Designing a nanobody against a Mycenaceae nitroreductase

Our target is a nitroreductase from Mycenaceae, possibly a single domain of it: MSASYLDAITVRRSNYALTNKSSVSDEKLQNIIKHAVKHCPTPFNSQTSRVILVTGATHIKLWEAVIGALLPMIPEGNTWTHFAGLLDLHKGGYGSVMFFEDQAIVDGIIQKQPFVANQFPDWNKNAAGILHATIWTAFSLEGLAATLQHPPLTAEMIAGLNLGFDVPSTWKSTAILPFGDPAAPPKEKTFSPVEDRFKVAKS

Our starting binder is this nanobody of 116 residues: EVQLQASGGGLVQAGGSLRLSCAASRSLSDFVAMGWYRQAPGKQRELVASIVSSLPPLYPDSVKGRFAISRDNAENTVYLQMNSLKPEDTAVYYCNTADRRGEEFWGQGTQVTVSS

Computed backbone of the complex, before any changes:
Amino acid sequence: MSASYLDAITVRRSNYALTNKSSVSDEKLQNIIKHAVKHCPTPFNSQTSRVILVTGATHIKLWEAVIGALLPMIPEGNTWTHFAGLLDLHKGGYGSVMFFEDQAIVDGIIQKQPFVANQFPDWNKNAAGILHATIWTAFSLEGLAATLQHPPLTAEMIAGLNLGFDVPSTWKSTAILPFGDPAAPPKEKTFSPVEDRFKVAKS
Amino acid sequence: EVQLQASGGGLVQAGGSLRLSCAASRSLSDFVAMGWYRQAPGKQRELVASIVSSLPPLYPDSVKGRFAISRDNAENTVYLQMNSLKPEDTAVYYCNTADRRGEEFWGQGTQVTVSS
Repeated sequence: MSASYLDAITVRRSNYALTNKSSVSDEKLQNIIKHAVKHCPTPFNSQTSRVILVTGATHIKLWEAVIGALLPMIPEGNTWTHFAGLLDLHKGGYGSVMFFEDQAIVDGIIQKQPFVANQFPDWNKNAAGILHATIWTAFSLEGLAATLQHPPLTAEMIAGLNLGFDVPSTWKSTAILPFGDPAAPPKEKTFSPVEDRFKVAKS
Repeated sequence: EVQLQASGGGLVQAGGSLRLSCAASRSLSDFVAMGWYRQAPGKQRELVASIVSSLPPLYPDSVKGRFAISRDNAENTVYLQMNSLKPEDTAVYYCNTADRRGEEFWGQGTQVTVSS
């Protein structure tokens, strides 16, 4: 019974070759995201994750803001063309899933449960990663290319997108998933020995 | 596989001009980014010009206003126009590209020597 889930995580790959098209309807994209947000686990069932789906002009504005923030920070060394090119590839996609964690909820739980104050932020990041991987895998199963990106995303940058609703200042960006129909398959992948990464202890 | 052929280097007097060419084995539309780099003896390779699809050309301060990157899609060629050349511009010049998968390709260098 787990074989179908294990097949799904095998299928998920980083694929940078995005197009500005989606063979998956917007309704289906939204339904996948809503299902994942509802069912992905969070510590204490805290339900801290927040998600914004952007497409069209808003997706382009997002990546223009990210490019504007990051290019001045990239050293003008022998890898600049590569990094600038990667950022531009994301802008060329159909859309992006923006992931956030609501820090107000995190802080509230720490106040109520001070003995977990040192651990809960890490558990919150773990939950964010579960949601990131879940949506990315589901999009990959639908045949979309996607990569998971972690640019800085400030409140000023978010305000500049003109989303048509307030984004609370307590929402901390954790990742962005640009996606679209693939222009090419992902690169071949190699694996280090699993036995170096997994041990069994008997007794 | 992508091949890049850089050419157009040579000896030029200070204050002179030179145009480098980088011919690609594929359509330039296959690439999201293109750049020119240089490496002087005993120094690290450094960027001198770049084109990224949705961005204006980028130049470091050391060459801004003197160098210009351009492309000819019909000839699958990227150019570097170098004006007001200085002895400090003496280096081997390399072109590179990045494709839609983010893979980077490098050409062989062409020597530029600027005499005082």

The site centers on a helical stretch of the target from Thr79 to Lys91 and the loop just before it, which carries Glu76. Nearby lie Ile67, Leu71 and two more target loops, Tyr16 to Thr19 and Ala183 to Lys187. Numbering runs sequentially along each chain, with no antibody scheme.

Every structure here is predicted, and every verdict on binding is computed from those structures rather than measured. We compare each variant with the best design so far, which we call the reference. At first that is the starting nanobody, which cannot be placed on the target with confidence.

Changing glutamate 104 to aspartate, in the binder's CDR3, should make binding weaker. The edit keeps the negative charge and shortens the side chain by one carbon. Neither design has a reliable pose, so contacts cannot explain the difference, and we keep the starting sequence.

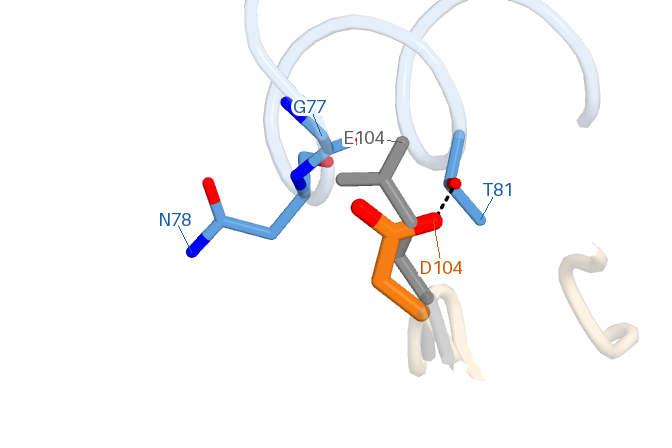
Glutamate 104 to aspartate, with the old binder laid onto the new pose, the old side chain gray, the new one orange, and target Gly77, Asn78 and Thr81 blue. Here and below, any dashes link polar atoms that lie close in one sampled model; a bond that most other predictions lack is treated as absent in the text.

Leucine 58 to lysine, in CDR2, is predicted to render the binder far more potent. Where there was no dependable pose, we now have one: Lys58 lies against target Glu76 and Trp80 and forms a salt bridge with Glu76. Lysine plausibly suits this spot because its hydrocarbon stem can rest on the aromatic ring while its charged tip meets the acid. This variant becomes the reference.

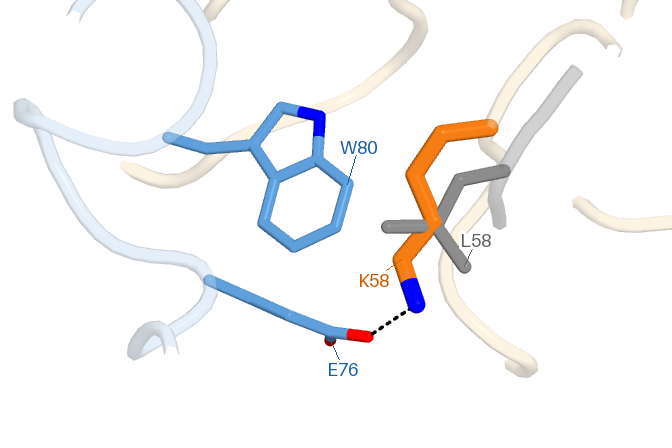
Leucine 58 to lysine, beside target Glu76 and Trp80.

With arginine 100 to tyrosine, in CDR3, predicted affinity falls far below that of the reference. Arg100 makes a main-chain hydrogen bond with target Ala17, bonds to the backbone of Leu18 and rests against Leu89. With tyrosine the pose becomes uncertain, perhaps because a stiff ring cannot reproduce arginine's flexible reach.

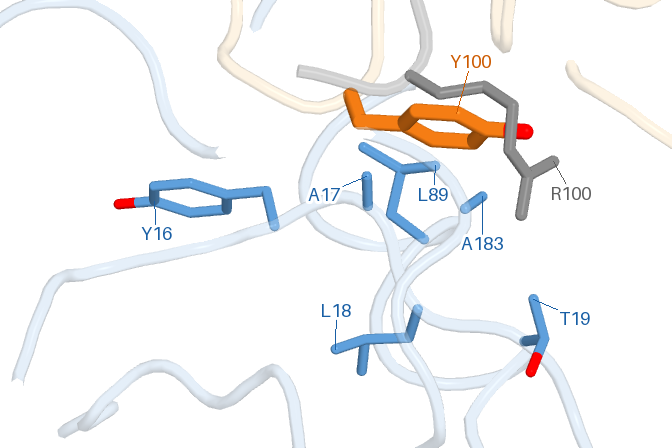
Arginine 100 to tyrosine, laid onto the earlier pose, with target Tyr16 to Thr19, Leu89 and Ala183.

Against the reference, arginine 100 to asparagine is predicted to leave a much poorer binder. Again the contacts with target Ala17, Leu18 and Leu89 give way to an unsettled pose. Since neither an aromatic nor a short polar residue substitutes, we can infer that arginine's length, charge or both matter. Arg100 stays.

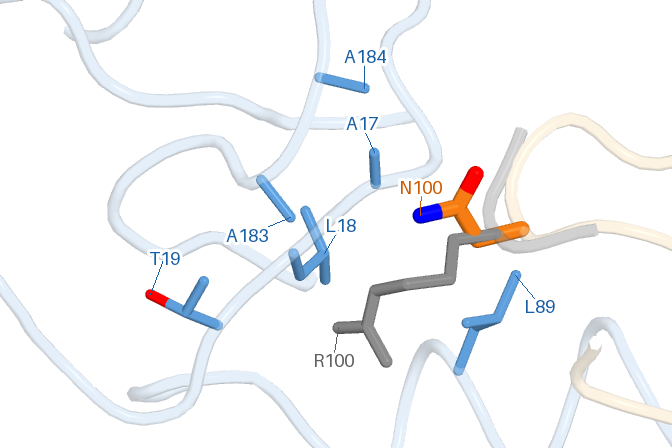
Arginine 100 to asparagine, near target Ala17 to Thr19, Leu89, Ala183 and Ala184.

For valine 32 to tyrosine, in CDR1, the computed effect is strongly unfavorable. Val32 sits against Gly85 and Leu89 on the target helix, whereas the variant finds no convincing placement. Glycine lets a partner come very close, and the likely problem is that tyrosine needs more room than this close approach leaves.

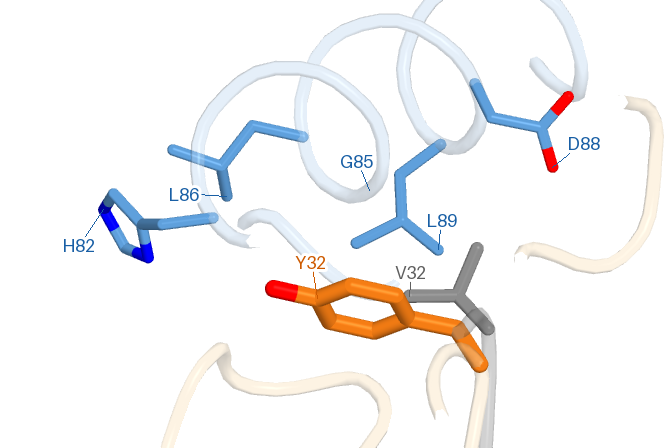
Valine 32 to tyrosine, with target His82, Gly85, Leu86, Asp88 and Leu89.

Next door in CDR1, changing alanine 33 to tyrosine should make binding much weaker. The alanine's methyl group touches target Thr81, and with the ring in its place the model cannot dock the binder confidently. Crowding against the helix is a reasonable explanation.

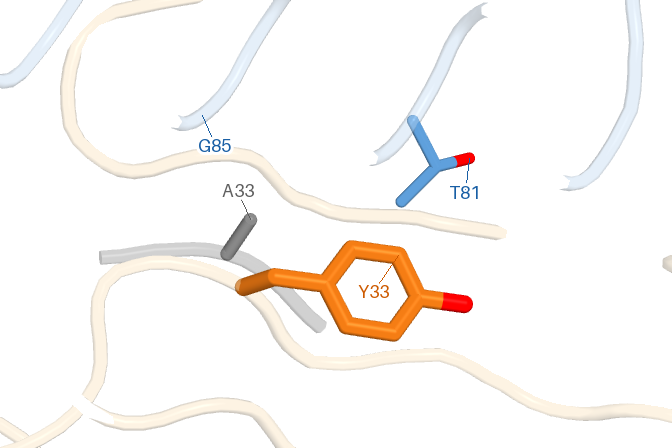
Alanine 33 to tyrosine, beside target Thr81 and Gly85.

Alanine 33 to glutamine is expected to render the binder far less potent than the reference. Glutamine is slimmer and more flexible than tyrosine, yet the pose that brought Ala33 against target Thr81 is again in doubt. Together these variants suggest a limit on size, and we keep alanine.

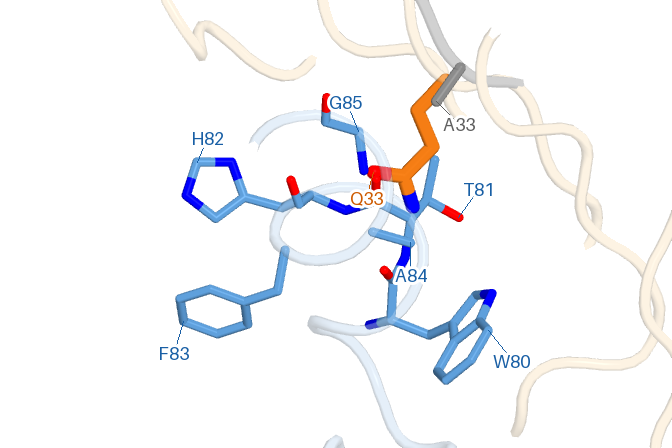
Alanine 33 to glutamine, laid onto the earlier pose, along target Trp80 to Gly85.

With serine 54 to arginine, in CDR2, modelled affinity drops sharply. Ser54 hydrogen-bonds to target Asp88 and Lys91, and its backbone also bonds to Asp88. Arginine could in principle pair with that aspartate, but no trustworthy pose emerges. It probably cannot reproduce the compact geometry of a hydroxyl, which both donates and accepts hydrogen bonds.

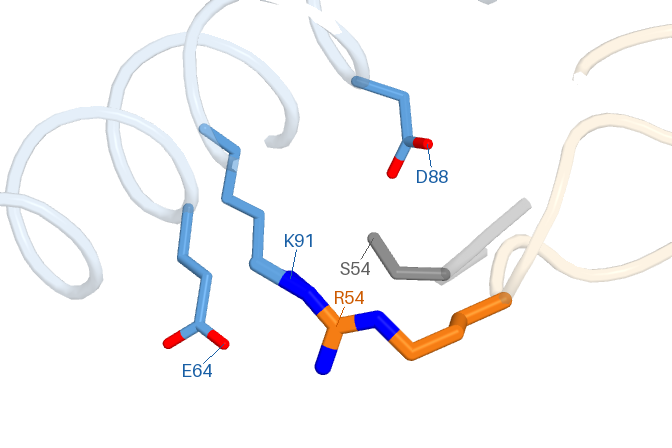
Serine 54 to arginine, with target Glu64, Asp88 and Lys91.

Against the reference, glycine 35 to threonine, in CDR1, is predicted to give a far poorer binder. Gly35 only grazes target Thr81, and the variant has no clear placement. Such light contact need not mean spare room: a branched side chain may crowd the helix or disturb the nanobody itself.

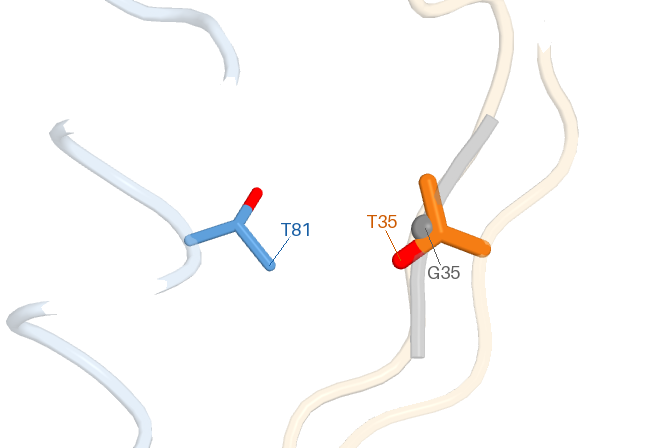
Glycine 35 to threonine, opposite target Thr81.

For serine 50 to leucine, in CDR2, the predicted effect on binding is very unfavorable. Ser50 nestles against target Trp80 and hydrogen-bonds to Thr81. Leucine adds bulk and removes the hydroxyl, and either change could explain why the pose is no longer secure.

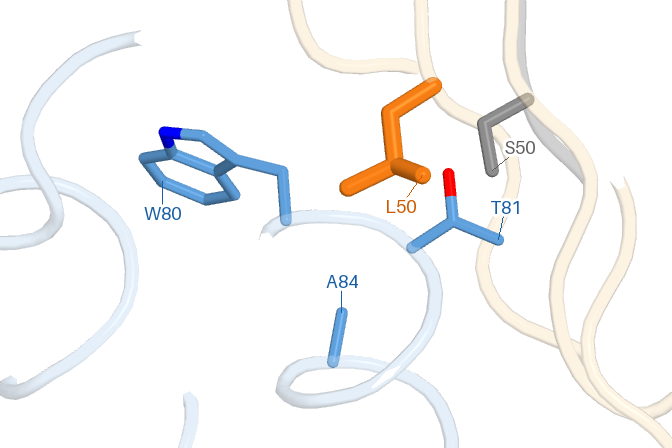
Serine 50 to leucine, with target Trp80, Thr81 and Ala84.

Changing alanine 98 to leucine, in CDR3, should make binding tighter, according to the prediction. Alanine makes no consistent contact with the target, while leucine reaches His82, Gly85 and Leu86 on its helix. Here the added hydrophobic bulk seems to fill available space. The reference now carries both Lys58 and Leu98.

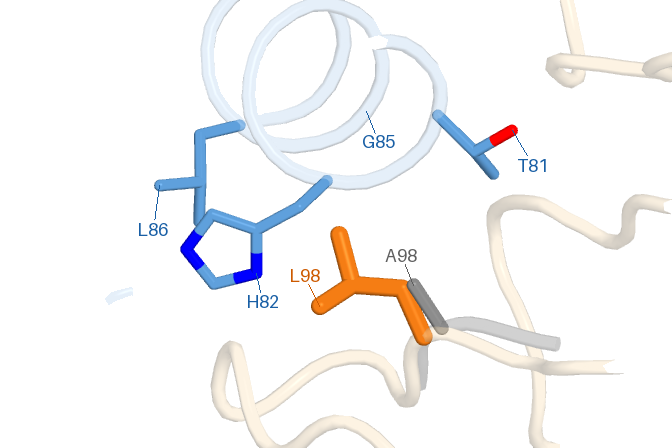
Alanine 98 to leucine, with target Thr81, His82, Gly85 and Leu86.

Glycine 35 to asparagine is expected to render the binder much less potent than this new reference. The glycine's glancing contact with target Thr81 again gives way to an uncertain pose. Threonine and asparagine differ in shape but fare alike, which suggests little room for a side chain here.

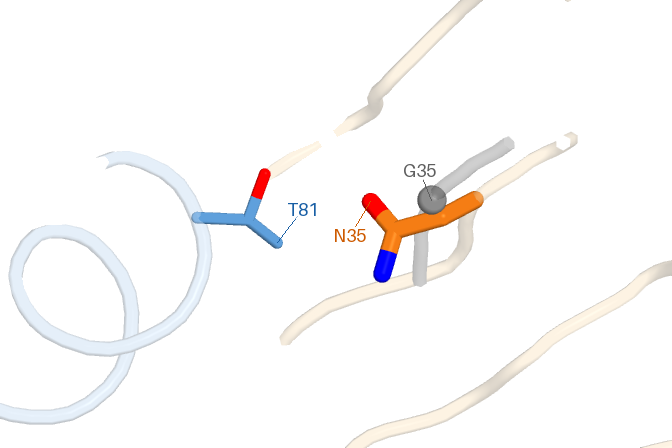
Glycine 35 to asparagine, opposite target Thr81.

With lysine 58 to isoleucine, computed affinity decreases greatly. Lysine supplies packing against target Trp80 and a salt bridge to Glu76, and with isoleucine the binder has no reliable placement. This echoes the original leucine, so hydrophobic character alone appears insufficient. We retain Lys58.

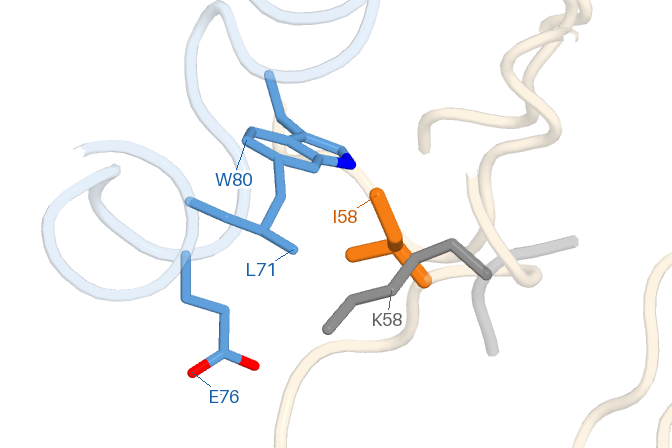
Lysine 58 to isoleucine, near target Leu71, Glu76 and Trp80.

Against the current reference, glutamate 104 to aspartate is predicted to leave a better binder. Glu104 merely brushes target Asn78 and His82, whereas Asp104 lies against His82 and hydrogen-bonds to it. Binder Leu98 loses its contact with target Leu86, but the trade appears worthwhile, and Asp104 joins the reference. Recall that this same edit was unfavorable in the starting nanobody. Presumably the shorter acid helps only once the rest of the binder holds it beside the histidine.

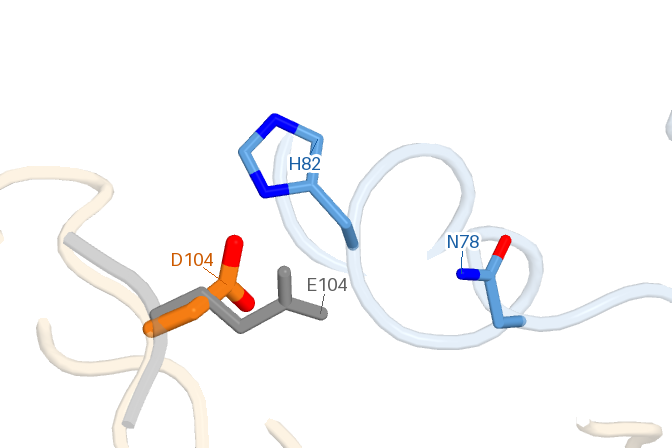
Glutamate 104 to aspartate, beside target Asn78 and His82.

For serine 50 to methionine, the modelled effect is strongly unfavorable. Serine's contacts with target Trp80 and Thr81 are replaced by a pose we cannot trust. Flexible methionine fares poorly just as branched leucine does, pointing to a need for small size, a hydroxyl or both.

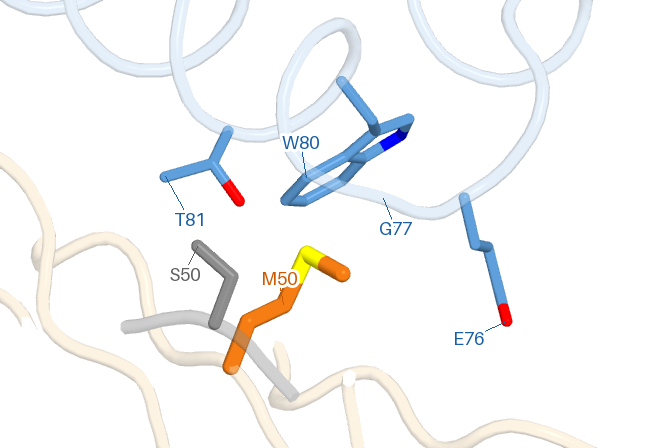
Serine 50 to methionine, with target Glu76, Gly77, Trp80 and Thr81.

Changing serine 54 to alanine is expected to make binding much weaker. The hydrogen bonds to target Asp88 and Lys91 disappear, and alanine makes no lasting contact. Binder Val52 gains packing against target Trp80, and binder Ser53 picks up a hydrogen bond to Asp88, but these apparently do not compensate. With both a larger and a smaller replacement disfavored, the hydroxyl itself is probably what counts.

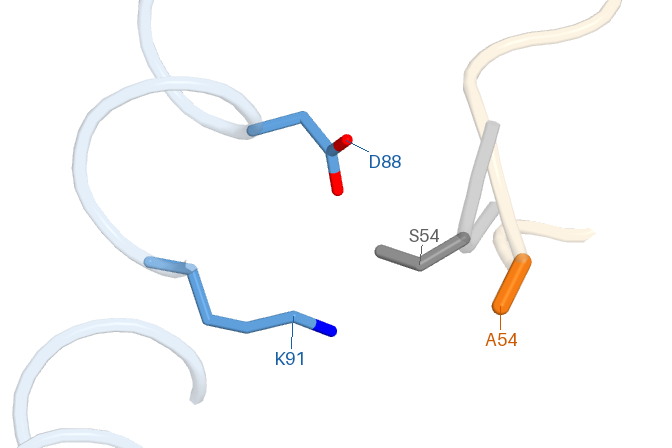
Serine 54 to alanine, beside target Asp88 and Lys91.

The best design therefore combines leucine 58 to lysine, alanine 98 to leucine and glutamate 104 to aspartate. Its modelled interface is confident, and it is predicted to bind far better than the start.

Here is its sequence: EVQLQASGGGLVQAGGSLRLSCAASRSLSDFVAMGWYRQAPGKQRELVASIVSSLPPKYPDSVKGRFAISRDNAENTVYLQMNSLKPEDTAVYYCNTLDRRGEDFWGQGTQVTVSS

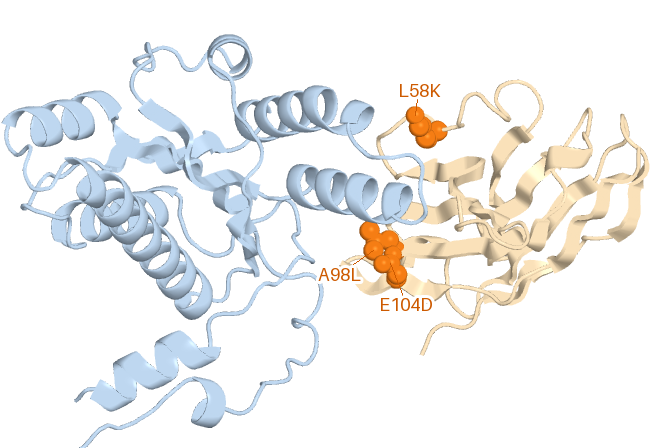
The final complex, with the target pale blue, the binder pale orange, and the side chains that differ from the start as orange spheres.

So what does this target want from a binder? The predictions favor a long, positive side chain at binder position 58, where lysine meets target Glu76 and Trp80. They favor serines at 50 and 54, the first bonding to target Thr81 and the second to Asp88 and Lys91. In CDR3 they favor hydrophobic leucine at 98 against the helix, arginine at 100 by the backbone of target Ala17 and Leu18, and, with the other edits in place, a short acid at 104 facing target His82. The binder's framework also contributes, through Tyr37, Arg45, Leu47 and Pro60, as do Val52, Leu55 and Arg101 in its loops, though no variant tests these.

The predictions argue against enlarging binder Val32, Ala33 or Gly35, which sit close to the target helix, and against trading the polar residues at 50, 54 and 58 for hydrophobic ones. The one place where they reward a clear gain in bulk is position 98, where the original side chain had no steady contact to lose.